Substitutions in a minibinder for the repressor YtrA

The target is the HTH-type transcriptional repressor YtrA from Pirellulaceae.

Target sequence: MKIDPKSHTPIFQQIAEQLRSRIRNQAYLPGEMLPSLRSFAVEIGVNPNTIQRAYEMLEREGIVESRRGVGIFVTRDEARLSDRLEQQTLNKLKKIIEKALRSGVSPDRVRALFESSLRNYLSELDA

Starting binder sequence: STLLQQILAGMSEQGELVDQVKDPKEKKELIEMALEWIKRVRAMAEGSEEMSEEDKKELREIMQRRIDFYKKLLKAQ

In silico complex, binder last:
Amino acid sequence: MKIDPKSHTPIFQQIAEQLRSRIRNQAYLPGEMLPSLRSFAVEIGVNPNTIQRAYEMLEREGIVESRRGVGIFVTRDEARLSDRLEQQTLNKLKKIIEKALRSGVSPDRVRALFESSLRNYLSELDA
Amino acid sequence: STLLQQILAGMSEQGELVDQVKDPKEKKELIEMALEWIKRVRAMAEGSEEMSEEDKKELREIMQRRIDFYKKLLKAQ
């Protein structure tokens, strides 16, 4: 796992995003356990409280569940998991759009960017 | 139980390793090793006195999902 201490993104958010990515890529399946706080603290060289905060964030999002005395688990409900991971991605996109609009990018330019990006993506799937 | 936690930790490390490997031949070999490991661990867990029957049932379900996923990956190759 790669953490950038110089990033404007807090370290616990970086950890949470990389865990979401691993779940999305099925490195951890529904109902499986995530790595322990101790294991991550040794691996990344961060305070265990930072890892705990990342897990709490994922739990609030409904992506993981804590089981007292055992560990942190990916939720078992595959459809709900997929929906919550999608909602996370869409919420990030919404915030980026809001920031762009507040900084003076016109709505028409935002729309045009999305249309071209989707077109490019779909053409890459055909390649 | 500690045994349950050790088995679940081993499965998550295994899932990470399989996900990181890009070469199809190496990935196939890792998946086959992982499936064999799961078979041995499942048999050992079924005979354990450290795990409750509830824990054994939960572990069987988790392991079956992972087996099904690995078999799908092998078919896709």
């Amino acid at each position: 796992m790669k953490i950038d201490p110089k990033s404007h993104t807090p370290i616990f958010q970086q950890i949470a995003e990389q865990l979401r990515s691993r779940i999305r890529n099925q490195a951890y399946l529904p109902g499986e356990m995530l790595p322990s706080l101790r294991s991550f603290a040794v691996e990344i060289g961060v305070n265990p409280n930072t890892i705990q905060r990342a897990y709490e964030m994922l739990e609030r999002e409904g992506i993981v569940e804590s089981r007292r005395g055992v560990g942190i688990f990916v939720t078992r409900d595959e459809a709900r998991l997929s929906d919550r991971l999608e909602q996370q991605t869409l919420n990030k996109l919404k915030k980026i759009i809001e920031k762009a609009l507040r900084s003076g990018v016109s709505p028409d330019r935002v729309r045009a960017l999305f249309e071209s990006s989707l077109r490019n993506y779909l053409s890459e799937l055909d390649a | 139980s500690t045994l349950l936690q050790q088995i679940l930790a081993g499965m998550s490390e295994q899932g990470e390793l399989v996900d990181q490997v890009k070469d199809p031949k190496e990935k196939k070999e890792l998946i086959e090793m992982a499936l064999e490991w799961i078979k041995r661990v499942r048999a050992m867990a079924e005979g354990s006195e450290e795990m409750s029957e509830e824990d054994k049932k939960e572990l069987r379900e988790i392991m079956q999902r992972r087996i099904d996923f690995y078999k799908k990956l092998l078919k896709a190759q």

All structures here are computed rather than measured, as is every verdict on whether a substitution strengthens binding, weakens it or leaves it alone.

Q: With the starting design as the baseline, what does A9F/R66W do?

A: It scores far below the baseline. The binder's Ala9, on helix 1, only grazes target Met33, while Arg66, on helix 3, forms a salt bridge with target Glu32, hydrogen-bonds to the Ala27 backbone and rests against Leu29. The variant cannot be placed reliably on the target. Losing arginine's charge is a plausible cause, but the effects of the two substitutions cannot be separated.

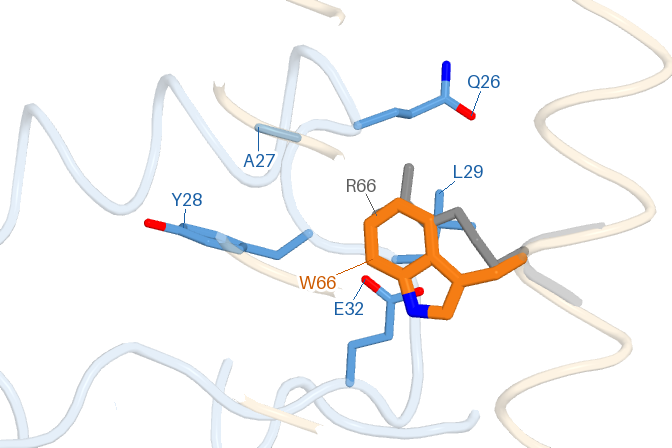
R66W overlaid on the baseline pose near target Ala27, Leu29 and Glu32, with the old side chain gray, the new one orange and target residues blue. These views use one predicted model apiece and draw its polar contacts as dashes; the discussion ignores those that don't recur across predictions.

Q: What happens with A9L?

A: The substitution is predicted to be neutral and is not kept. Leucine reaches further than alanine and settles against target Met33, but the added hydrophobic contact brings no evident gain.

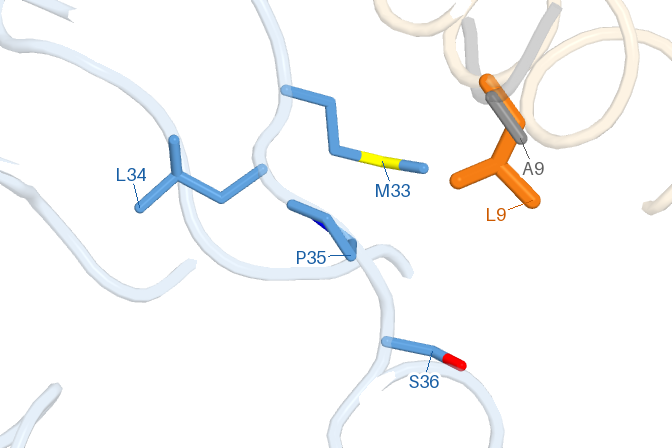
A9L beside target Met33, Leu34, Pro35 and Ser36.

Q: How does E58Q/R66E, on helix 3, fare?

A: Predicted affinity decreases sharply. In the baseline, binder Glu58 pairs with target Arg67 and Arg76, and binder Arg66 with target Glu32. The variant neutralizes the first charge and reverses the second, and no dependable complex emerges. A spoiled charge match is the likely reason, though each substitution's share is unknown.

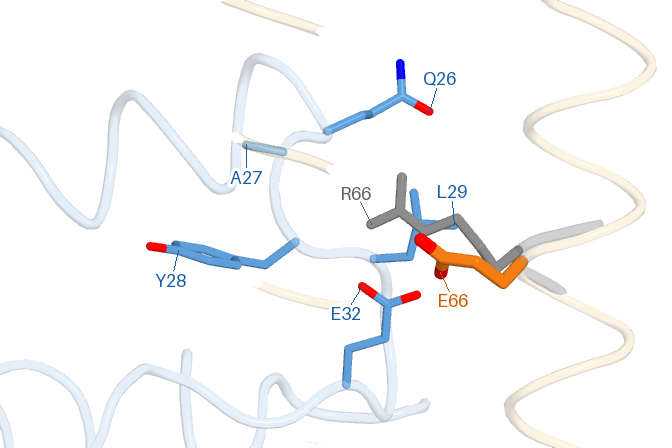
R66E overlaid on the baseline pose near target Ala27, Leu29 and Glu32.

Q: What comes of G15Y, on helix 1?

A: The modelled interface deteriorates greatly. Binder Gly15 lies just within reach of target Ala27, and with tyrosine there the binder finds no convincing position. Glycine has no side chain, so this spot may lack room for an aromatic ring.

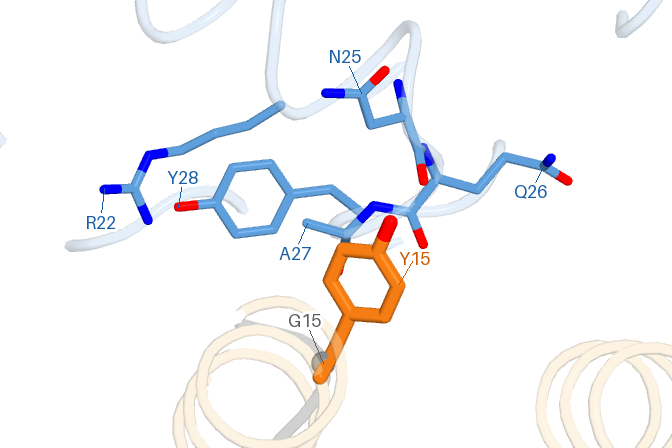
G15Y overlaid on the baseline pose near target Arg22, Ala27 and Tyr28.

Q: And E16P, one position along?

A: It scores far above the starting design and becomes the baseline. Binder Glu16 forms a salt bridge with target Arg22 and both hydrogen-bonds to and leans on Tyr28. Proline gives up the polar bonds and simply nestles against the same residues, while binder Ser12 loses its contact with target Tyr28. Proline usually strains a helix, but here its compact ring may fit the surface better and avoid the cost of stripping water from a charged group.

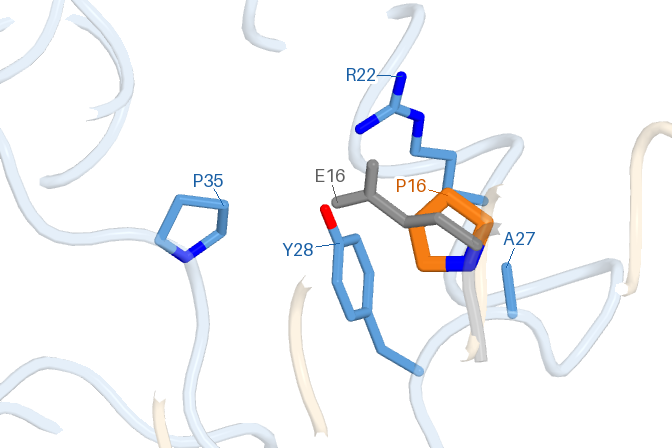
E16P with target Arg22, Ala27, Tyr28 and Pro35.

Q: With Pro16 in place, what does A9L/E13R do on helix 1?

A: Predicted affinity increases, and both substitutions join the baseline. Where alanine only brushes target Met33, Leu9 lies against Met33, Pro35 and Ser36. Binder position 13 makes no lasting target contact as either residue, and binder Gln5 loses its hydrogen bond to the target's Gly69 backbone. The wider leucine contact is a tempting explanation, but A9L was neutral before Pro16 arrived, so the gain could reflect the new background, Arg13 or both.

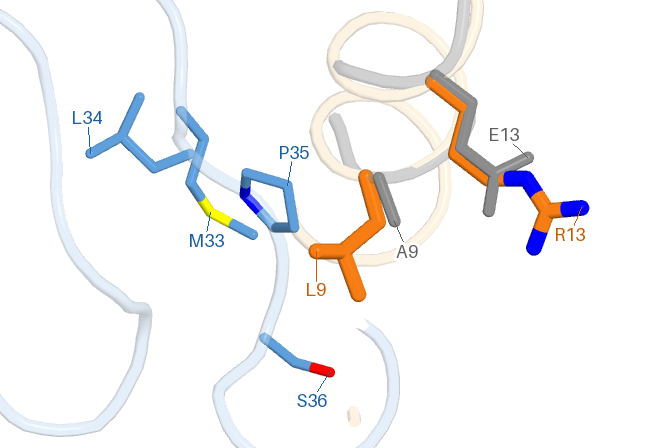
A9L/E13R with target Met33, Leu34, Pro35 and Ser36.

Q: How does the design respond to I62Q, on helix 3?

A: The substitution is predicted to be deleterious. Binder Ile62 sits against target Gly31, and glutamine hydrogen-bonds to that residue's backbone instead. Elsewhere, binder Leu9 and Ser12 lose touch with target Ser36 and Leu34, respectively. A hydrogen bond must compete with water, and this one may be worth less than the nonpolar fit it replaces.

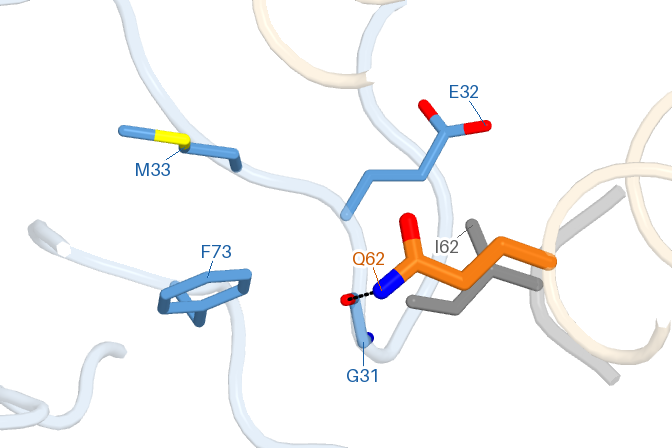
I62Q near target Gly31, Glu32, Met33 and Phe73.

Q: What is the effect of S12G, on helix 1?

A: The variant scores far below the baseline. Binder Ser12 fits against target Leu34 and Pro35, whereas glycine only skims Tyr28 and Met33, and binder Leu9 slips off target Ser36. Removing even this small side chain probably leaves a gap, and glycine's flexibility may also loosen the helix.

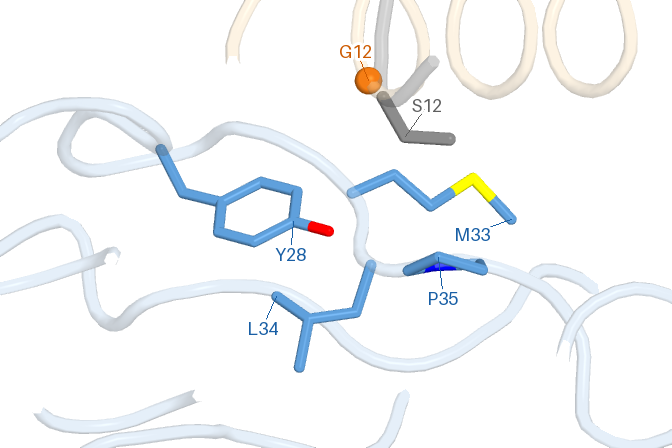
S12G with target Tyr28, Met33, Leu34 and Pro35.

Q: What about L8M/G15L, on the same helix?

A: Predicted affinity decreases by a wide margin. Binder Met8 keeps leucine's contacts with target Met33 and Phe73, while Leu15 has no steady partner in place of glycine's faint touch on target Ala27. Despite gains elsewhere, binder Leu9 parts from target Pro35, and binder Pro16 from target Arg22. Together with G15Y, this suggests that bulk at position 15 disturbs the helix's seating, although L8M may contribute.

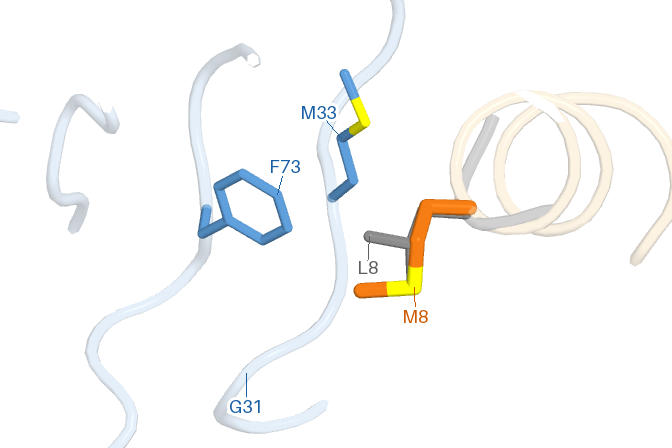
L8M beside target Gly31, Met33 and Phe73.

Q: Further along helix 1, what does D19A do?

A: It scores level with the baseline and is not carried forward. Alanine rests on target Ala27 just as aspartate does, which suggests that the charge adds little. Binder Gln5 regains its hydrogen bond to the target's Gly69 backbone without evident benefit.

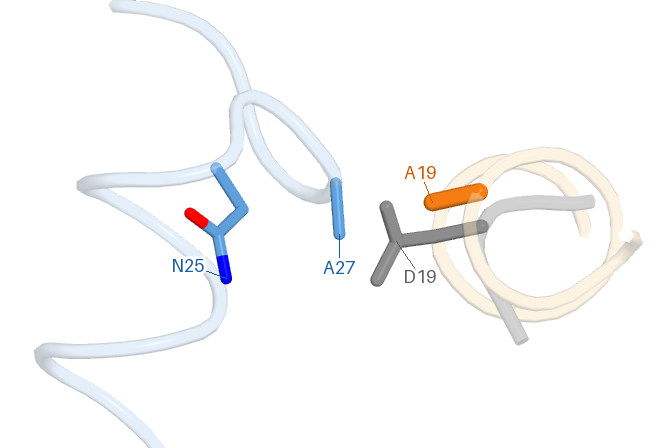
D19A near target Asn25 and Ala27.

Q: And D19S?

A: Predicted affinity is essentially unchanged, so the binder keeps Asp19. Serine also preserves the contact with target Ala27. Among these short side chains, acidic, nonpolar and polar ones appear interchangeable.

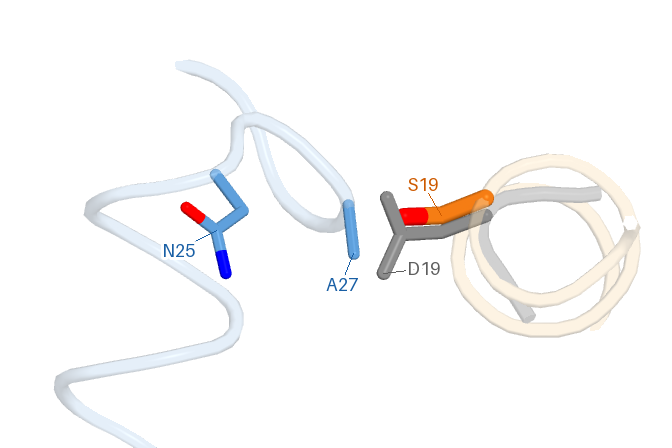
D19S near target Asn25 and Ala27.

Q: What follows from I62Q/R65Q, on helix 3?

A: The modelled interface deteriorates severely. Binder Gln62 again trades nonpolar contact with target Gly31 for a backbone hydrogen bond. Binder Gln65 keeps arginine's hydrogen bond to the target's Pro30 backbone and adds contact with Leu29, but forfeits the salt bridge with Glu78. Because this round falls further than I62Q alone, the charge of binder Arg65 probably matters.

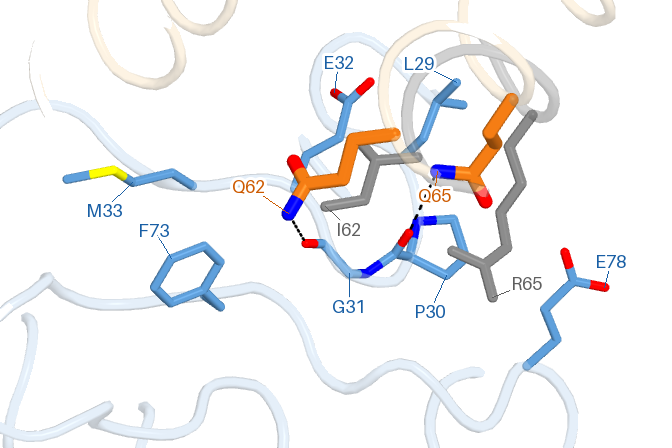
I62Q/R65Q with target Leu29, Pro30, Gly31 and Glu78.

Q: How does F69H, also on helix 3, compare?

A: It is predicted to be neutral, and the baseline stands. Histidine lies against target Gln26 and Leu29 as phenylalanine does, although binder Arg66 loses its hydrogen bond to the target's Gln26 backbone. Either flat ring seems able to cover this patch.

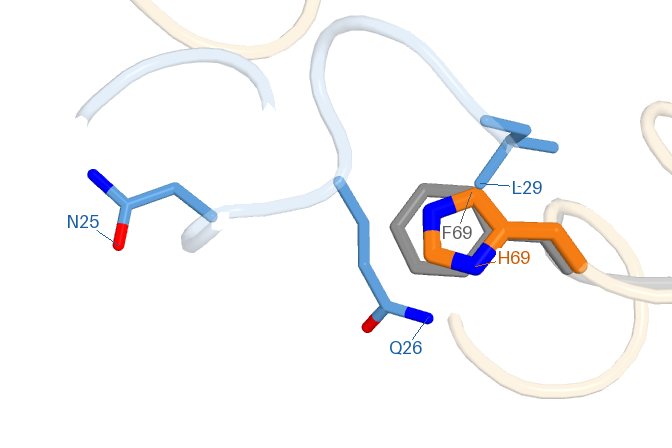
F69H beside target Asn25, Gln26 and Leu29.

Q: What does M11E do on helix 1?

A: Predicted affinity decreases steeply. Binder Met11 makes only glancing contact with target Glu32, yet the glutamate variant yields no trustworthy bound arrangement. Repulsion between the two acids is one possible cause, and the loss of a hydrophobic side chain that supports the binder's fold is another.

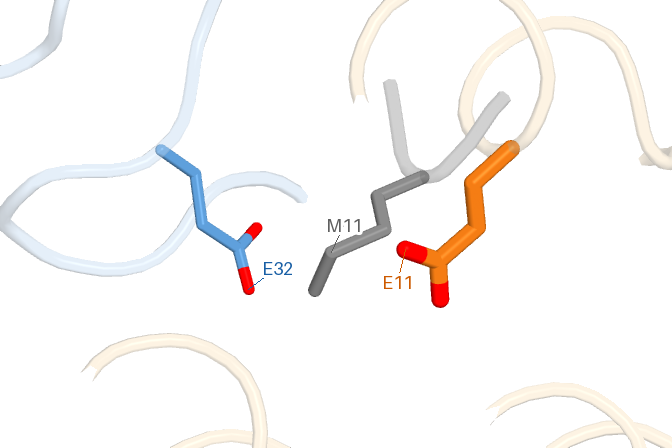
M11E overlaid on the baseline pose near target Glu32.

Q: How does P16Q/D19A turn out?

A: The pair scores below the baseline. Binder Gln16 retains proline's contact with target Arg22 but not with Tyr28, and binder Ala19 still meets target Ala27. Nearby, binder Ser12 shifts from target Leu34 toward Tyr28 and Met33. Since D19A alone is neutral, P16Q is the likelier cause, in keeping with a preference for proline over long polar side chains here.

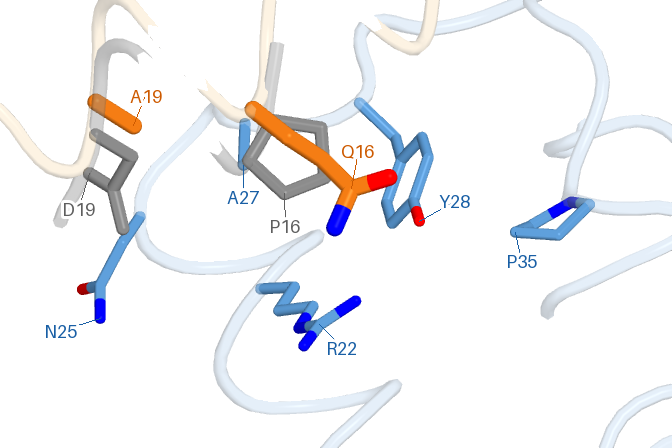
P16Q/D19A with target Arg22, Asn25, Ala27 and Tyr28.

Q: What happens with I62Y?

A: The modelled interface deteriorates. Tyrosine leaves isoleucine's place on target Gly31 to lie against Glu32 and hydrogen-bond to the Met33 backbone, while binder Arg66 loses its bond to target Gln26. As with glutamine, a new hydrogen bond does not seem to repay the loss of a snug aliphatic fit over the target's glycine.

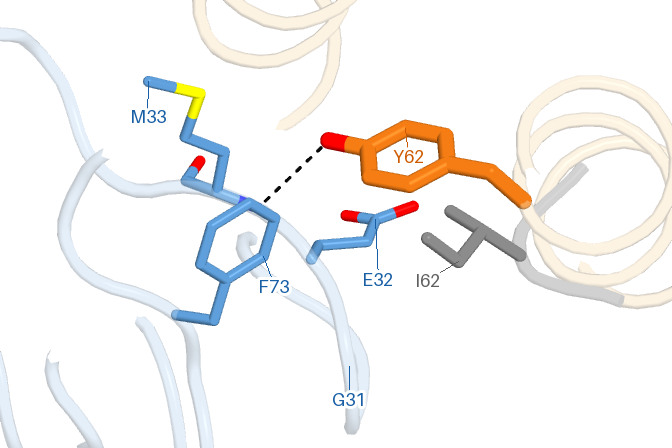
I62Y near target Gly31, Glu32, Met33 and Phe73.

Q: Where does M11I leave the design?

A: It scores about the same as the baseline and is not adopted. Isoleucine makes fuller contact with target Glu32 than methionine does. Other changes go both ways: binder Pro16 reaches target Ala27, for example, while binder Ser12 leaves target Leu34. Another sizeable hydrophobic residue can apparently stand in for methionine.

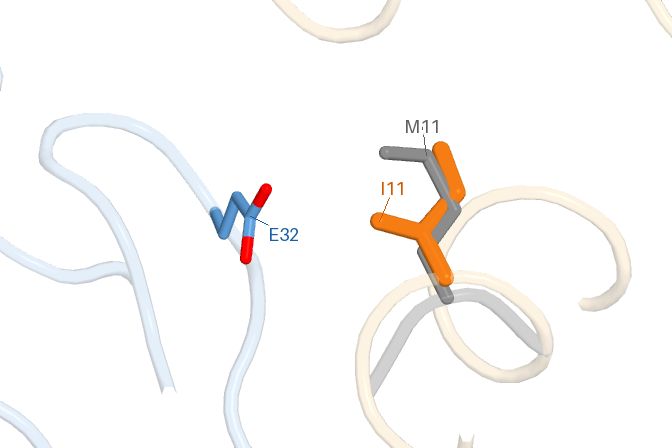
M11I beside target Glu32.

Q: And M11T?

A: This substitution is predicted to be strongly deleterious. Methionine's light touch on target Glu32 hardly explains why the threonine variant has no reliable placement. Threonine is uncharged and branched like isoleucine, but smaller and more polar. Across the three substitutions at binder position 11, a need for hydrophobic bulk therefore fits better than charge repulsion alone.

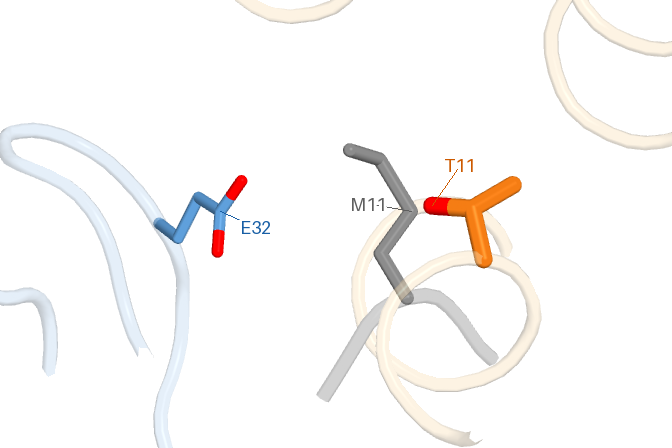
M11T overlaid on the baseline pose near target Glu32.

Q: What is the effect of R66M?

A: The variant scores far below the baseline, with no credible bound model. In the baseline, binder Arg66 hydrogen-bonds to the backbone of target Gln26 and Ala27, lies along Leu29 and pairs with Glu32. Methionine can mimic arginine's nonpolar stem but not its charged, hydrogen-bonding tip. This round isolates position 66 and suggests that losing that tip also hurt the variants carrying tryptophan or glutamate there.

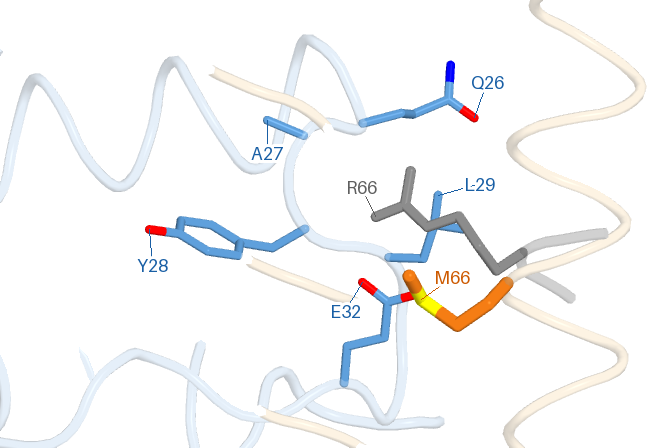
R66M overlaid on the baseline pose near target Gln26, Ala27, Leu29 and Glu32.

The best design overall carries A9L/E13R/E16P. It scores far above the starting design, and its interface is predicted with confidence.

Final binder sequence: STLLQQILLGMSRQGPLVDQVKDPKEKKELIEMALEWIKRVRAMAEGSEEMSEEDKKELREIMQRRIDFYKKLLKAQ

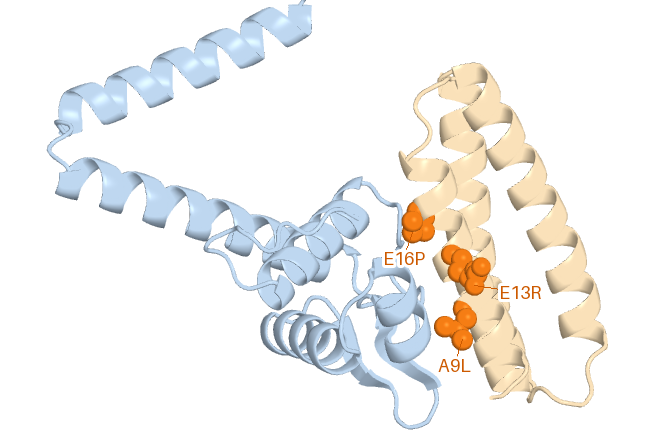
The whole final complex, with the target pale blue, the binder pale orange and the side chains of A9L/E13R/E16P as orange spheres.

The predictions favor a binder whose helices 1 and 3 cover the target loop from Gln26 to Ser36. On helix 1, they favor close, mostly nonpolar contact: proline at 16 against target Arg22 and Tyr28, and serine at 12 against target Leu34 and Pro35. Leucines at binder positions 8 and 9 cover target Met33, though their individual value is less certain. Binder position 15 is best left as glycine, and position 11 as methionine or isoleucine, even though neither contributes much direct contact.

On helix 3, they favor arginine at 66 for target Glu32 and the nearby backbone, probably arginine at 65 for target Glu78, and isoleucine at 62 over target Gly31. Binder Glu58 and Glu61 pair with target Arg67 and Arg76, but neither is tested alone. There is latitude at binder position 19 for short side chains and at 69 for phenylalanine or histidine.

The binder changes that the predictions disfavor are replacing Arg66, adding bulk at 15, and placing glycine at 12, polar residues at 11 or long polar ones at 16. At 16 and 62, a close nonpolar fit is predicted to serve better than an extra polar bond.